Student: What are we starting from, and how does it sit?

Tutor: A nanobody, numbered sequentially along its chain, against an IPExxxVDY family protein from a Bacteroidota bacterium. The structures here are computed, and every effect on binding is a prediction, not a measurement.

Target: MAKFTLDIEYDYDFNLIGLCCHARDYKICWSINNYLGFDFTRQDNLKLITKVSTSEFSFFYYEDEDAQQEYSLISNRGTGGLLLPEQKQADYFLKLSGPVSNKQMERLIGKLKELDIIITAFPIEVEHLKSKQNLLLE

Starting nanobody: QVQLVESGGGLVRTGGSLRLSCAASGSISRNYVAKWYRQAPGLQREWIATIFRSGSTDYASSVEGRFTGSRENEETVYLYLNNLEPEDTAVYYCEVYDGRDFETYWGQGTQVTVSS

The predicted pose of the binder on its target:
Amino acid sequence: MAKFTLDIEYDYDFNLIGLCCHARDYKICWSINNYLGFDFTRQDNLKLITKVSTSEFSFFYYEDEDAQQEYSLISNRGTGGLLLPEQKQADYFLKLSGPVSNKQMERLIGKLKELDIIITAFPIEVEHLKSKQNLLLE
Amino acid sequence: QVQLVESGGGLVRTGGSLRLSCAASGSISRNYVAKWYRQAPGLQREWIATIFRSGSTDYASSVEGRFTGSRENEETVYLYLNNLEPEDTAVYYCEVYDGRDFETYWGQGTQVTVSS
Repeated sequence: MAKFTLDIEYDYDFNLIGLCCHARDYKICWSINNYLGFDFTRQDNLKLITKVSTSEFSFFYYEDEDAQQEYSLISNRGTGGLLLPEQKQADYFLKLSGPVSNKQMERLIGKLKELDIIITAFPIEVEHLKSKQNLLLE
Repeated sequence: QVQLVESGGGLVRTGGSLRLSCAASGSISRNYVAKWYRQAPGLQREWIATIFRSGSTDYASSVEGRFTGSRENEETVYLYLNNLEPEDTAVYYCEVYDGRDFETYWGQGTQVTVSS
């Protein structure tokens, strides 16, 4: 596995949405897929490895090759703590890479809020997150 | 902007069948979700069918077993109406949610009239 210093400069060019949702990972994934037209499939858990522990987080992914967009749905609550401690209120994150406008993001957040199981959804400014390196999935 | 056009409505006798179609004028993603609704005079719009991006379907109990939704290609969805009853008389609408631009589009509706 190769890690490069240049990854930091380019890896944070994505959009992030926090989701407040009491439902379990498979239920939120199913709901988003069926009602919003996403094609998430479960992946091996995202592993956050520290000097003292390994934490694992639910991870769902798909790629829309035609739109050159990649989507990730990730739990904030893992086996050893939170993926983003500065975002305790979020139960899940929806990460979007690829071309998307601010107006498109607003519409997506509105649609997410229409799902019965989603309490609220909100945009997160990634540049100001102290734990943003935990979102580097590739 | 995408416009949806429903067609296939008309006058049919009780027990008859119709095929409604909904076609997009414009580009939509192949991952869209389509829904069918109907509205009889003086009533609220009623959801009747969803065709998910995979082609799987879900139906309201009032039409399950009689109506079948499908998508035939990336641009067109259908609703097959079988064993029609006078109570099925309504304007039928399609709705498409496009996951690429995150927009909802509606058609203008097509009238179905079922005579006794």

In CDR2, Phe52 rests on target Asn34, and Arg53 forms a salt bridge with target Asp39. In CDR3, Tyr97 lies against target Leu36 and Lys111, Phe102 against target Phe38, Gln104 and Leu108, and Glu103 pairs with target Arg107.

Student: Do the substitutions F52L, R53Y and Y97H reduce the binder's affinity?

Tutor: Yes, predicted affinity decreases, and the mutant has no reliable pose. Tyrosine cannot replace Arg53's salt bridge, and histidine is a more polar neighbor for target Leu36, but the effects cannot be separated.

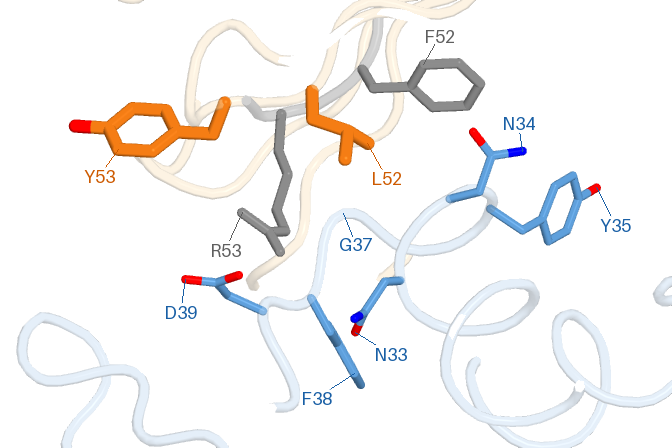
R53Y and F52L near target Asn34 and Asp39, with old side chains gray, new ones orange and target residues blue. The close-ups each come from a single predicted structure, whose polar contacts are dashed; the text follows the consensus of the predictions, so the two can differ.

Student: Would F52Y with T104V be a gain or a loss?

Tutor: Neither, by prediction. Tyr52 keeps target Asn34 and adds Tyr35, while Val104 gives up threonine's hydrogen bond to target Lys111. These may offset each other. We keep the starting design.

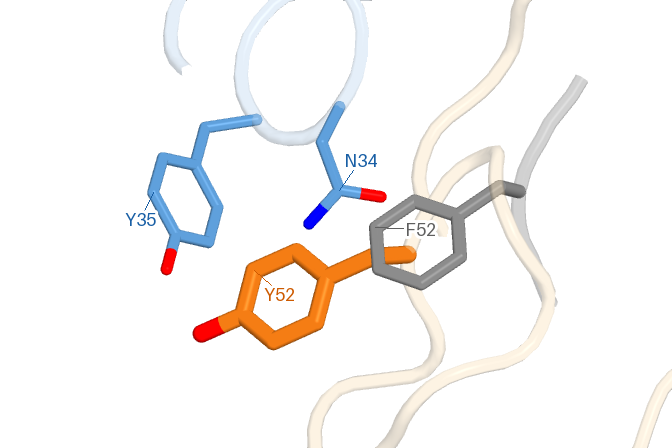
F52Y beside target Asn34 and Tyr35.

Student: Would Y97F make the binder better?

Tutor: Probably, yes, and this becomes the best design so far. Phe97 touches the same target residues, Leu36 and Lys111, so contacts alone don't explain the gain. Perhaps a ring without a hydroxyl better suits leucine and lysine's hydrocarbon stem.

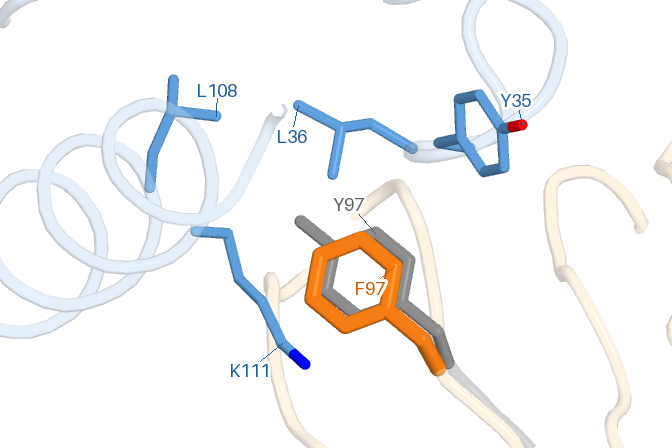
Y97F beside target Leu36 and Lys111.

Student: How does binding shift, if at all, when we add F52W, G99L and F102E?

Tutor: Predicted binding shifts sharply downward, with no dependable pose. Glu102 would bring charge to the oily patch that Phe102 covered, around target Phe38, Leu96 and Leu108. The extra bulk at binder positions 52 and 99 could also contribute.

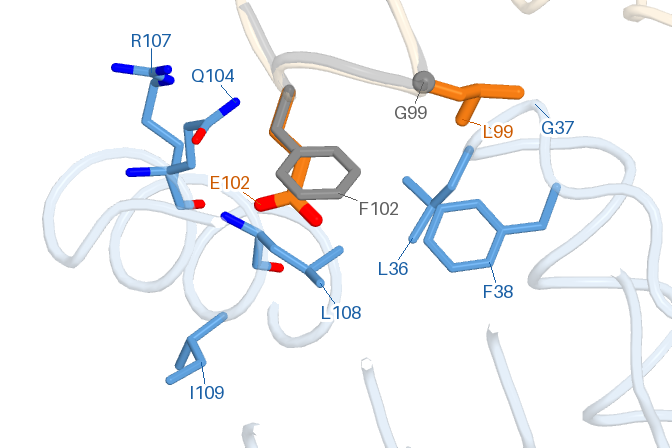
F102E and G99L laid onto the earlier pose, near target Leu36, Phe38 and Leu108.

Student: Does V33Y, in CDR1, strengthen or weaken the complex?

Tutor: It is predicted to weaken it. Val33 nestled against target Tyr35 and Leu36; Tyr33 instead hydrogen-bonds to target Lys111, and the nanobody shifts. The ring is probably too large for valine's place.

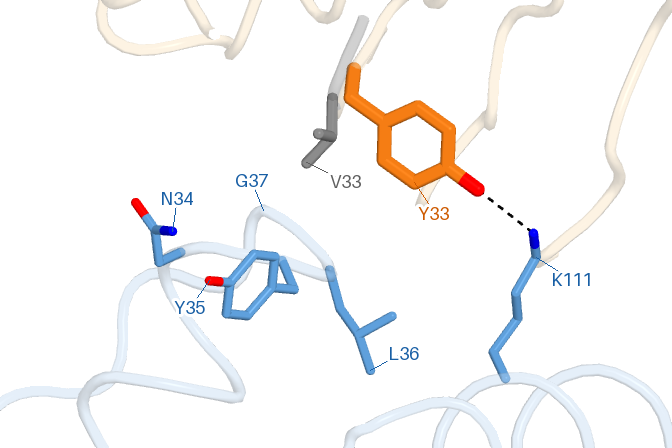
V33Y near target Tyr35, Leu36 and Lys111.

Student: Do V33L, S54T and E103W reduce affinity?

Tutor: Yes, computed affinity falls steeply, and the placement becomes uncertain. Trp103 cannot keep the salt bridge to target Arg107, and Leu33 may fit less well than valine. Ser54 only grazed target Asn34. No single cause is established.

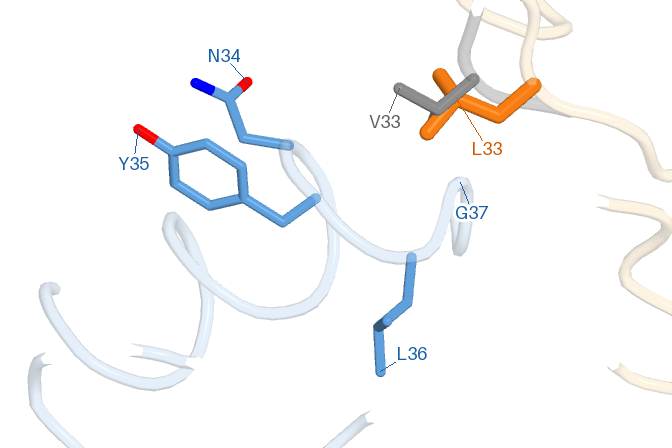
V33L beside target Tyr35 and Leu36.

Student: Would S54E, F97Y and R100E together be a gain or a loss?

Tutor: A large predicted loss, without a trustworthy pose. Binder Arg100 paired with target Asp64, so glutamate would turn attraction into repulsion, with target Asp66 also nearby. That is plausible, but the mutant also adds an acid at 54 and restores the less favored Tyr97.

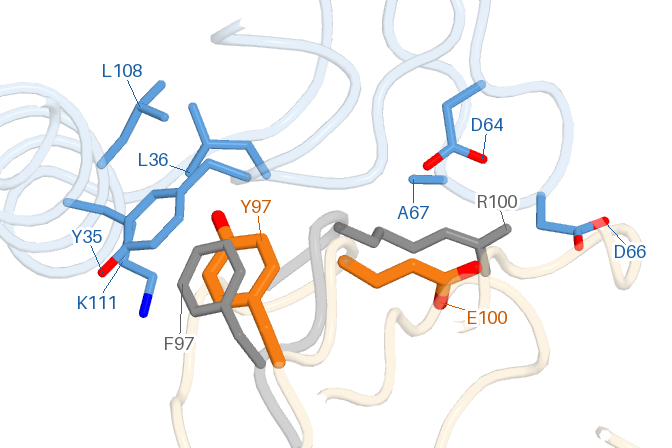
R100E and F97Y near target Asp64, Asp66, Leu36 and Lys111.

Student: Would V33I, R100W and F102Y make the binder better?

Tutor: Probably not; it looks far worse, and no clear pose emerges. Trp100 forfeits the salt bridge to target Asp64, Tyr102 brings a hydroxyl to the hydrophobic patch, and Ile33 adds bulk. Any could be responsible.

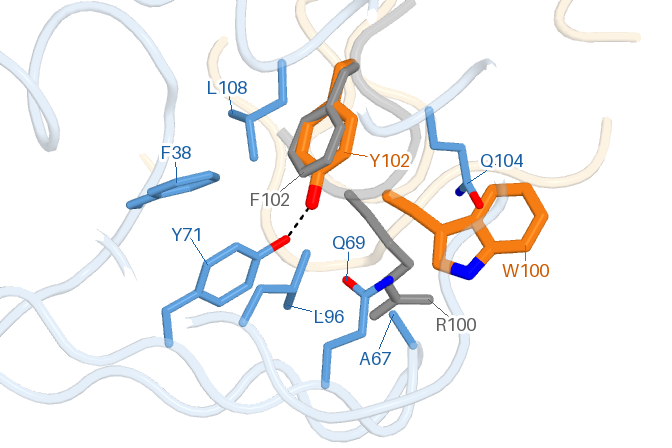
F102Y and R100W near target Phe38, Leu96, Leu108 and Ala67.

Student: How does binding shift with F102H alone?

Tutor: Far downward in the prediction, leaving no settled pose. Phe102 lay among target Phe38, Leu96 and Leu108. Histidine is also a flat ring, but polar, which suggests that this patch needs a hydrophobic partner.

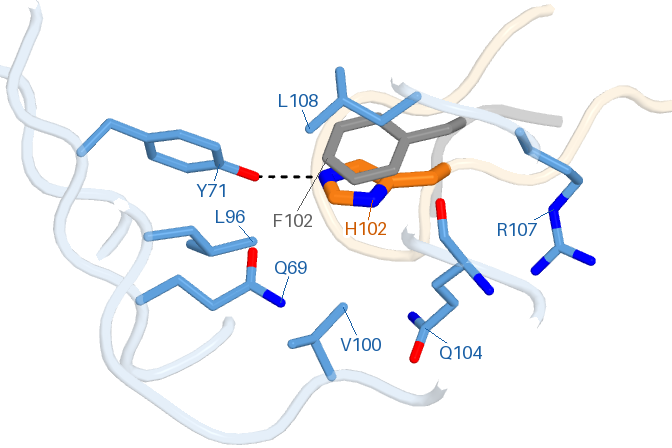
F102H near target Leu96, Val100 and Leu108.

Student: Does G99W strengthen or weaken the complex?

Tutor: It is expected to weaken it greatly, and the nanobody cannot be placed with confidence. Even without a side chain, Gly99 brushed target Leu36, Phe38 and Tyr71, so tryptophan probably has no room.

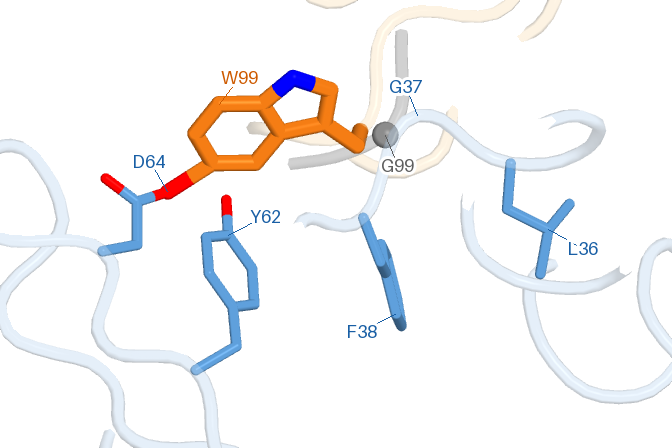
G99W near target Leu36, Gly37 and Phe38.

Student: Do F52T, R100H and F102L reduce affinity?

Tutor: No, predicted affinity increases, and all three carry forward. Thr52 still meets target Asn34 and Tyr35. His100 replaces arginine's salt bridge with hydrogen bonds to target Asp39 and Asp64. Leu102 keeps hydrophobic contact with target Phe38 and Leu108. Elsewhere, binder Lys35 pairs with target Glu114. This mutant cannot tell us which substitution helps.

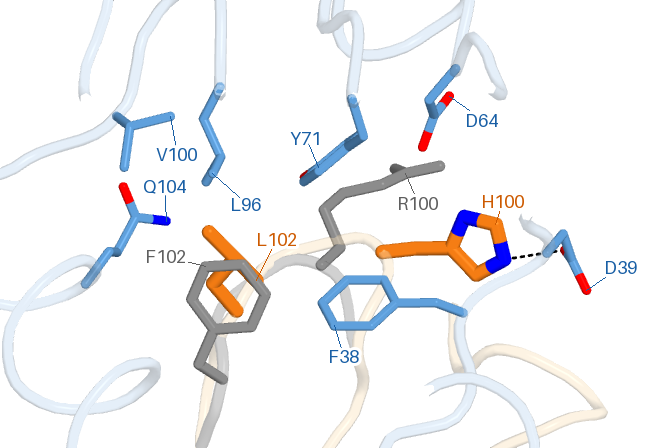
F102L and R100H near target Phe38, Asp39 and Asp64.

Student: Would S54G, F97H and D101G be a gain or a loss?

Tutor: A heavy predicted loss, with the pose left uncertain. Ser54 now hydrogen-bonds to target Asn34, and Asp101 uses its backbone to bond to target Gln104. Glycines might loosen both loops, while His97 puts a polar ring beside target Leu36. Their shares are unknown.

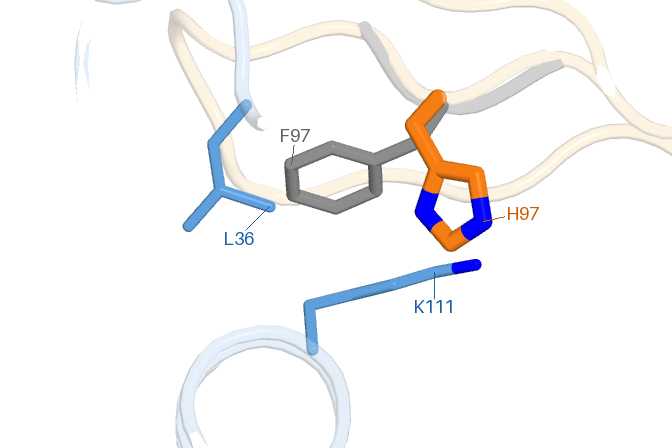
F97H laid onto the earlier pose, beside target Leu36 and Lys111.

Student: Would G99A make the binder better?

Tutor: Probably, yes, so we keep it. Glycine only skimmed the surface, whereas Ala99 packs against target Phe38, and binder His100 now also touches target Asp66 and Ala67. A methyl seems to fill a gap too small for tryptophan.

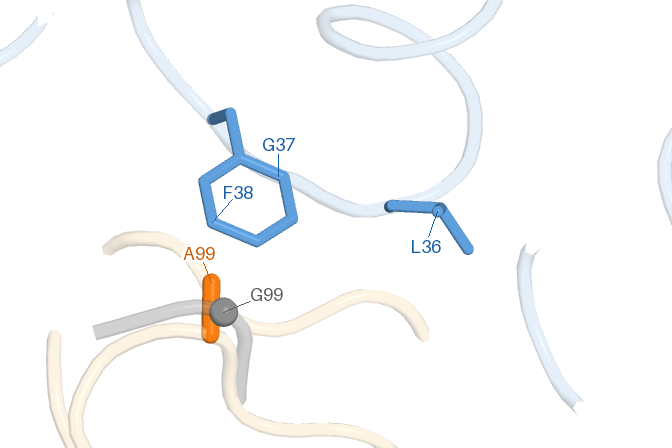
G99A beside target Leu36, Gly37 and Phe38.

Student: How does binding shift with Y32N and S56Q?

Tutor: Upward, by prediction, making this the best design so far. Tyr32 had no consistent contact, and Asn32 just grazes target Gly37. Gln56 brushes target Asn34, as serine did, plus Trp30. Such light touches explain little, though binder Asn31 gains a hydrogen bond to the backbone of target Gly37.

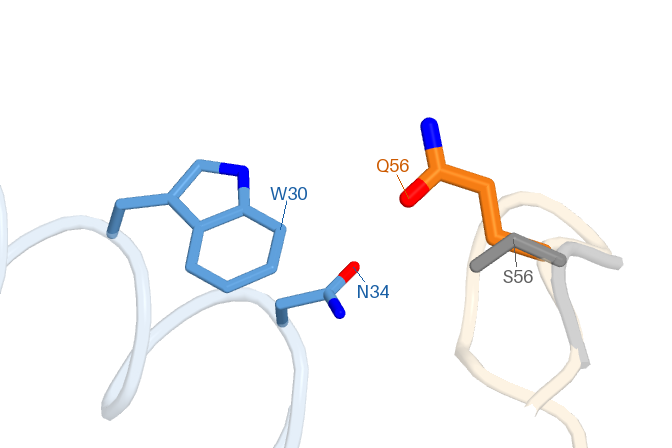
S56Q near target Trp30 and Asn34.

Student: Does F97V strengthen or weaken the complex?

Tutor: It weakens the modelled complex greatly. Val97 still touches target Lys111 but loses Leu36, and binder Lys35 loses its salt bridge to target Glu114. Being hydrophobic is apparently insufficient; the side chain seems to need phenylalanine's reach.

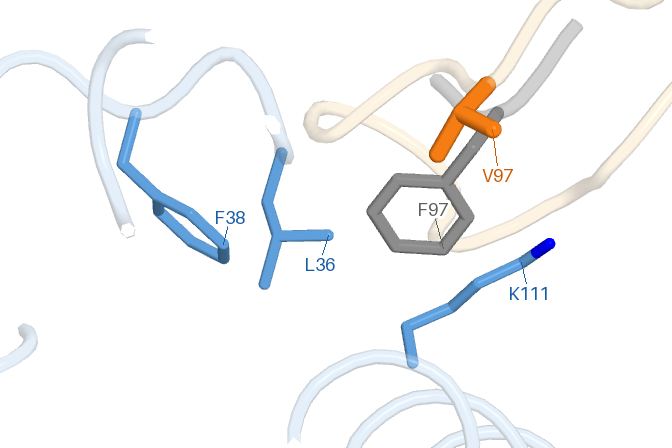
F97V near target Leu36 and Lys111.

Student: Does going back with L102F reduce affinity?

Tutor: Yes, predicted affinity decreases. Phe102 keeps leucine's contacts and adds target Tyr71, Leu96, Val100 and Leu108, yet binder Asp58 loses its hydrogen bond and packing with target Tyr35. The larger ring may tilt the nanobody, so more local contact need not help overall.

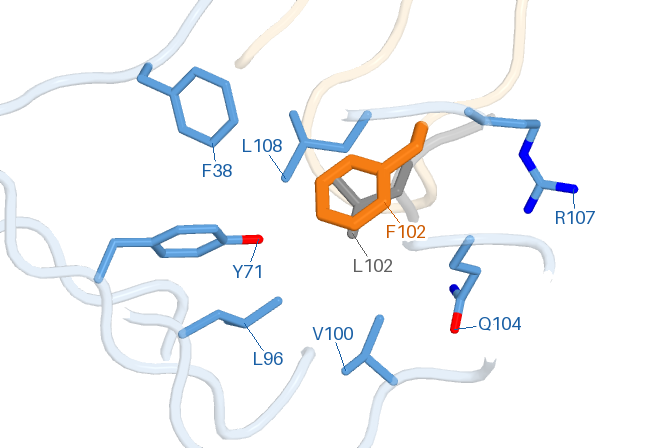
L102F among target Phe38, Tyr71, Leu96, Val100 and Leu108.

Student: Would E95R, in CDR3, be a gain or a loss?

Tutor: A predicted loss. Glu95 paired with target Lys111 while sitting near target Glu114. Arg95 reverses this, pairing with Glu114 but facing Lys111's like charge. Binder Lys35 already serves Glu114, so an acid at 95 probably balances the charges better.

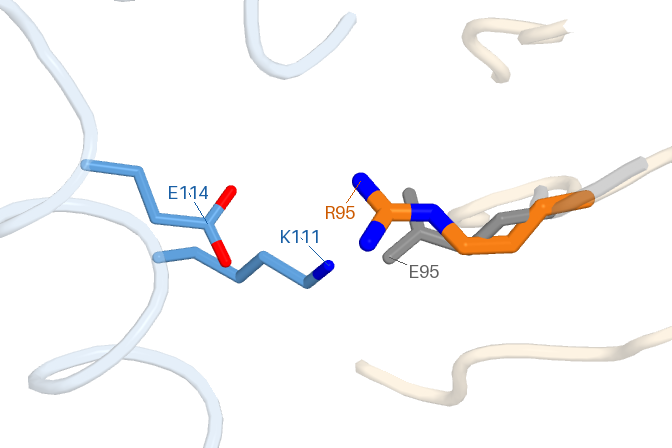
E95R near target Lys111 and Glu114.

Student: Which design comes out best overall?

Tutor: The one carrying Y32N, F52T, S56Q, Y97F, G99A, R100H and F102L. It is predicted to bind far better than the start, with a confidently modelled interface.

Final nanobody: QVQLVESGGGLVRTGGSLRLSCAASGSISRNNVAKWYRQAPGLQREWIATITRSGQTDYASSVEGRFTGSRENEETVYLYLNNLEPEDTAVYYCEVFDAHDLETYWGQGTQVTVSS

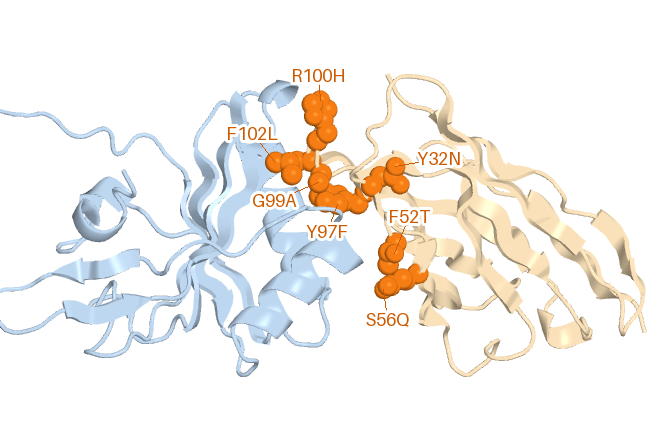
The final complex, with the target pale blue, the binder pale orange and side chains that differ from the start as orange spheres.

Student: So what does this target want from a binder?

Tutor: The predictions favor well-fitted hydrophobic side chains on target Tyr35, Leu36 and Phe38: valine at binder position 33, phenylalanine at 97, alanine at 99 and leucine at 102.

Around them, the favored design has polar partners. Its Arg53 pairs with target Asp39, Glu95 with Lys111, Lys35 with Glu114 and Glu103 with Arg107, while its His100 hydrogen-bonds to target Asp64 and Asp58 to Tyr35. Most of these were never changed alone, so their individual worth is less certain.

The predictions argue against large rings at binder positions 33 and 99, a short side chain at 97, a polar ring at 102 and reversing the charge at 95.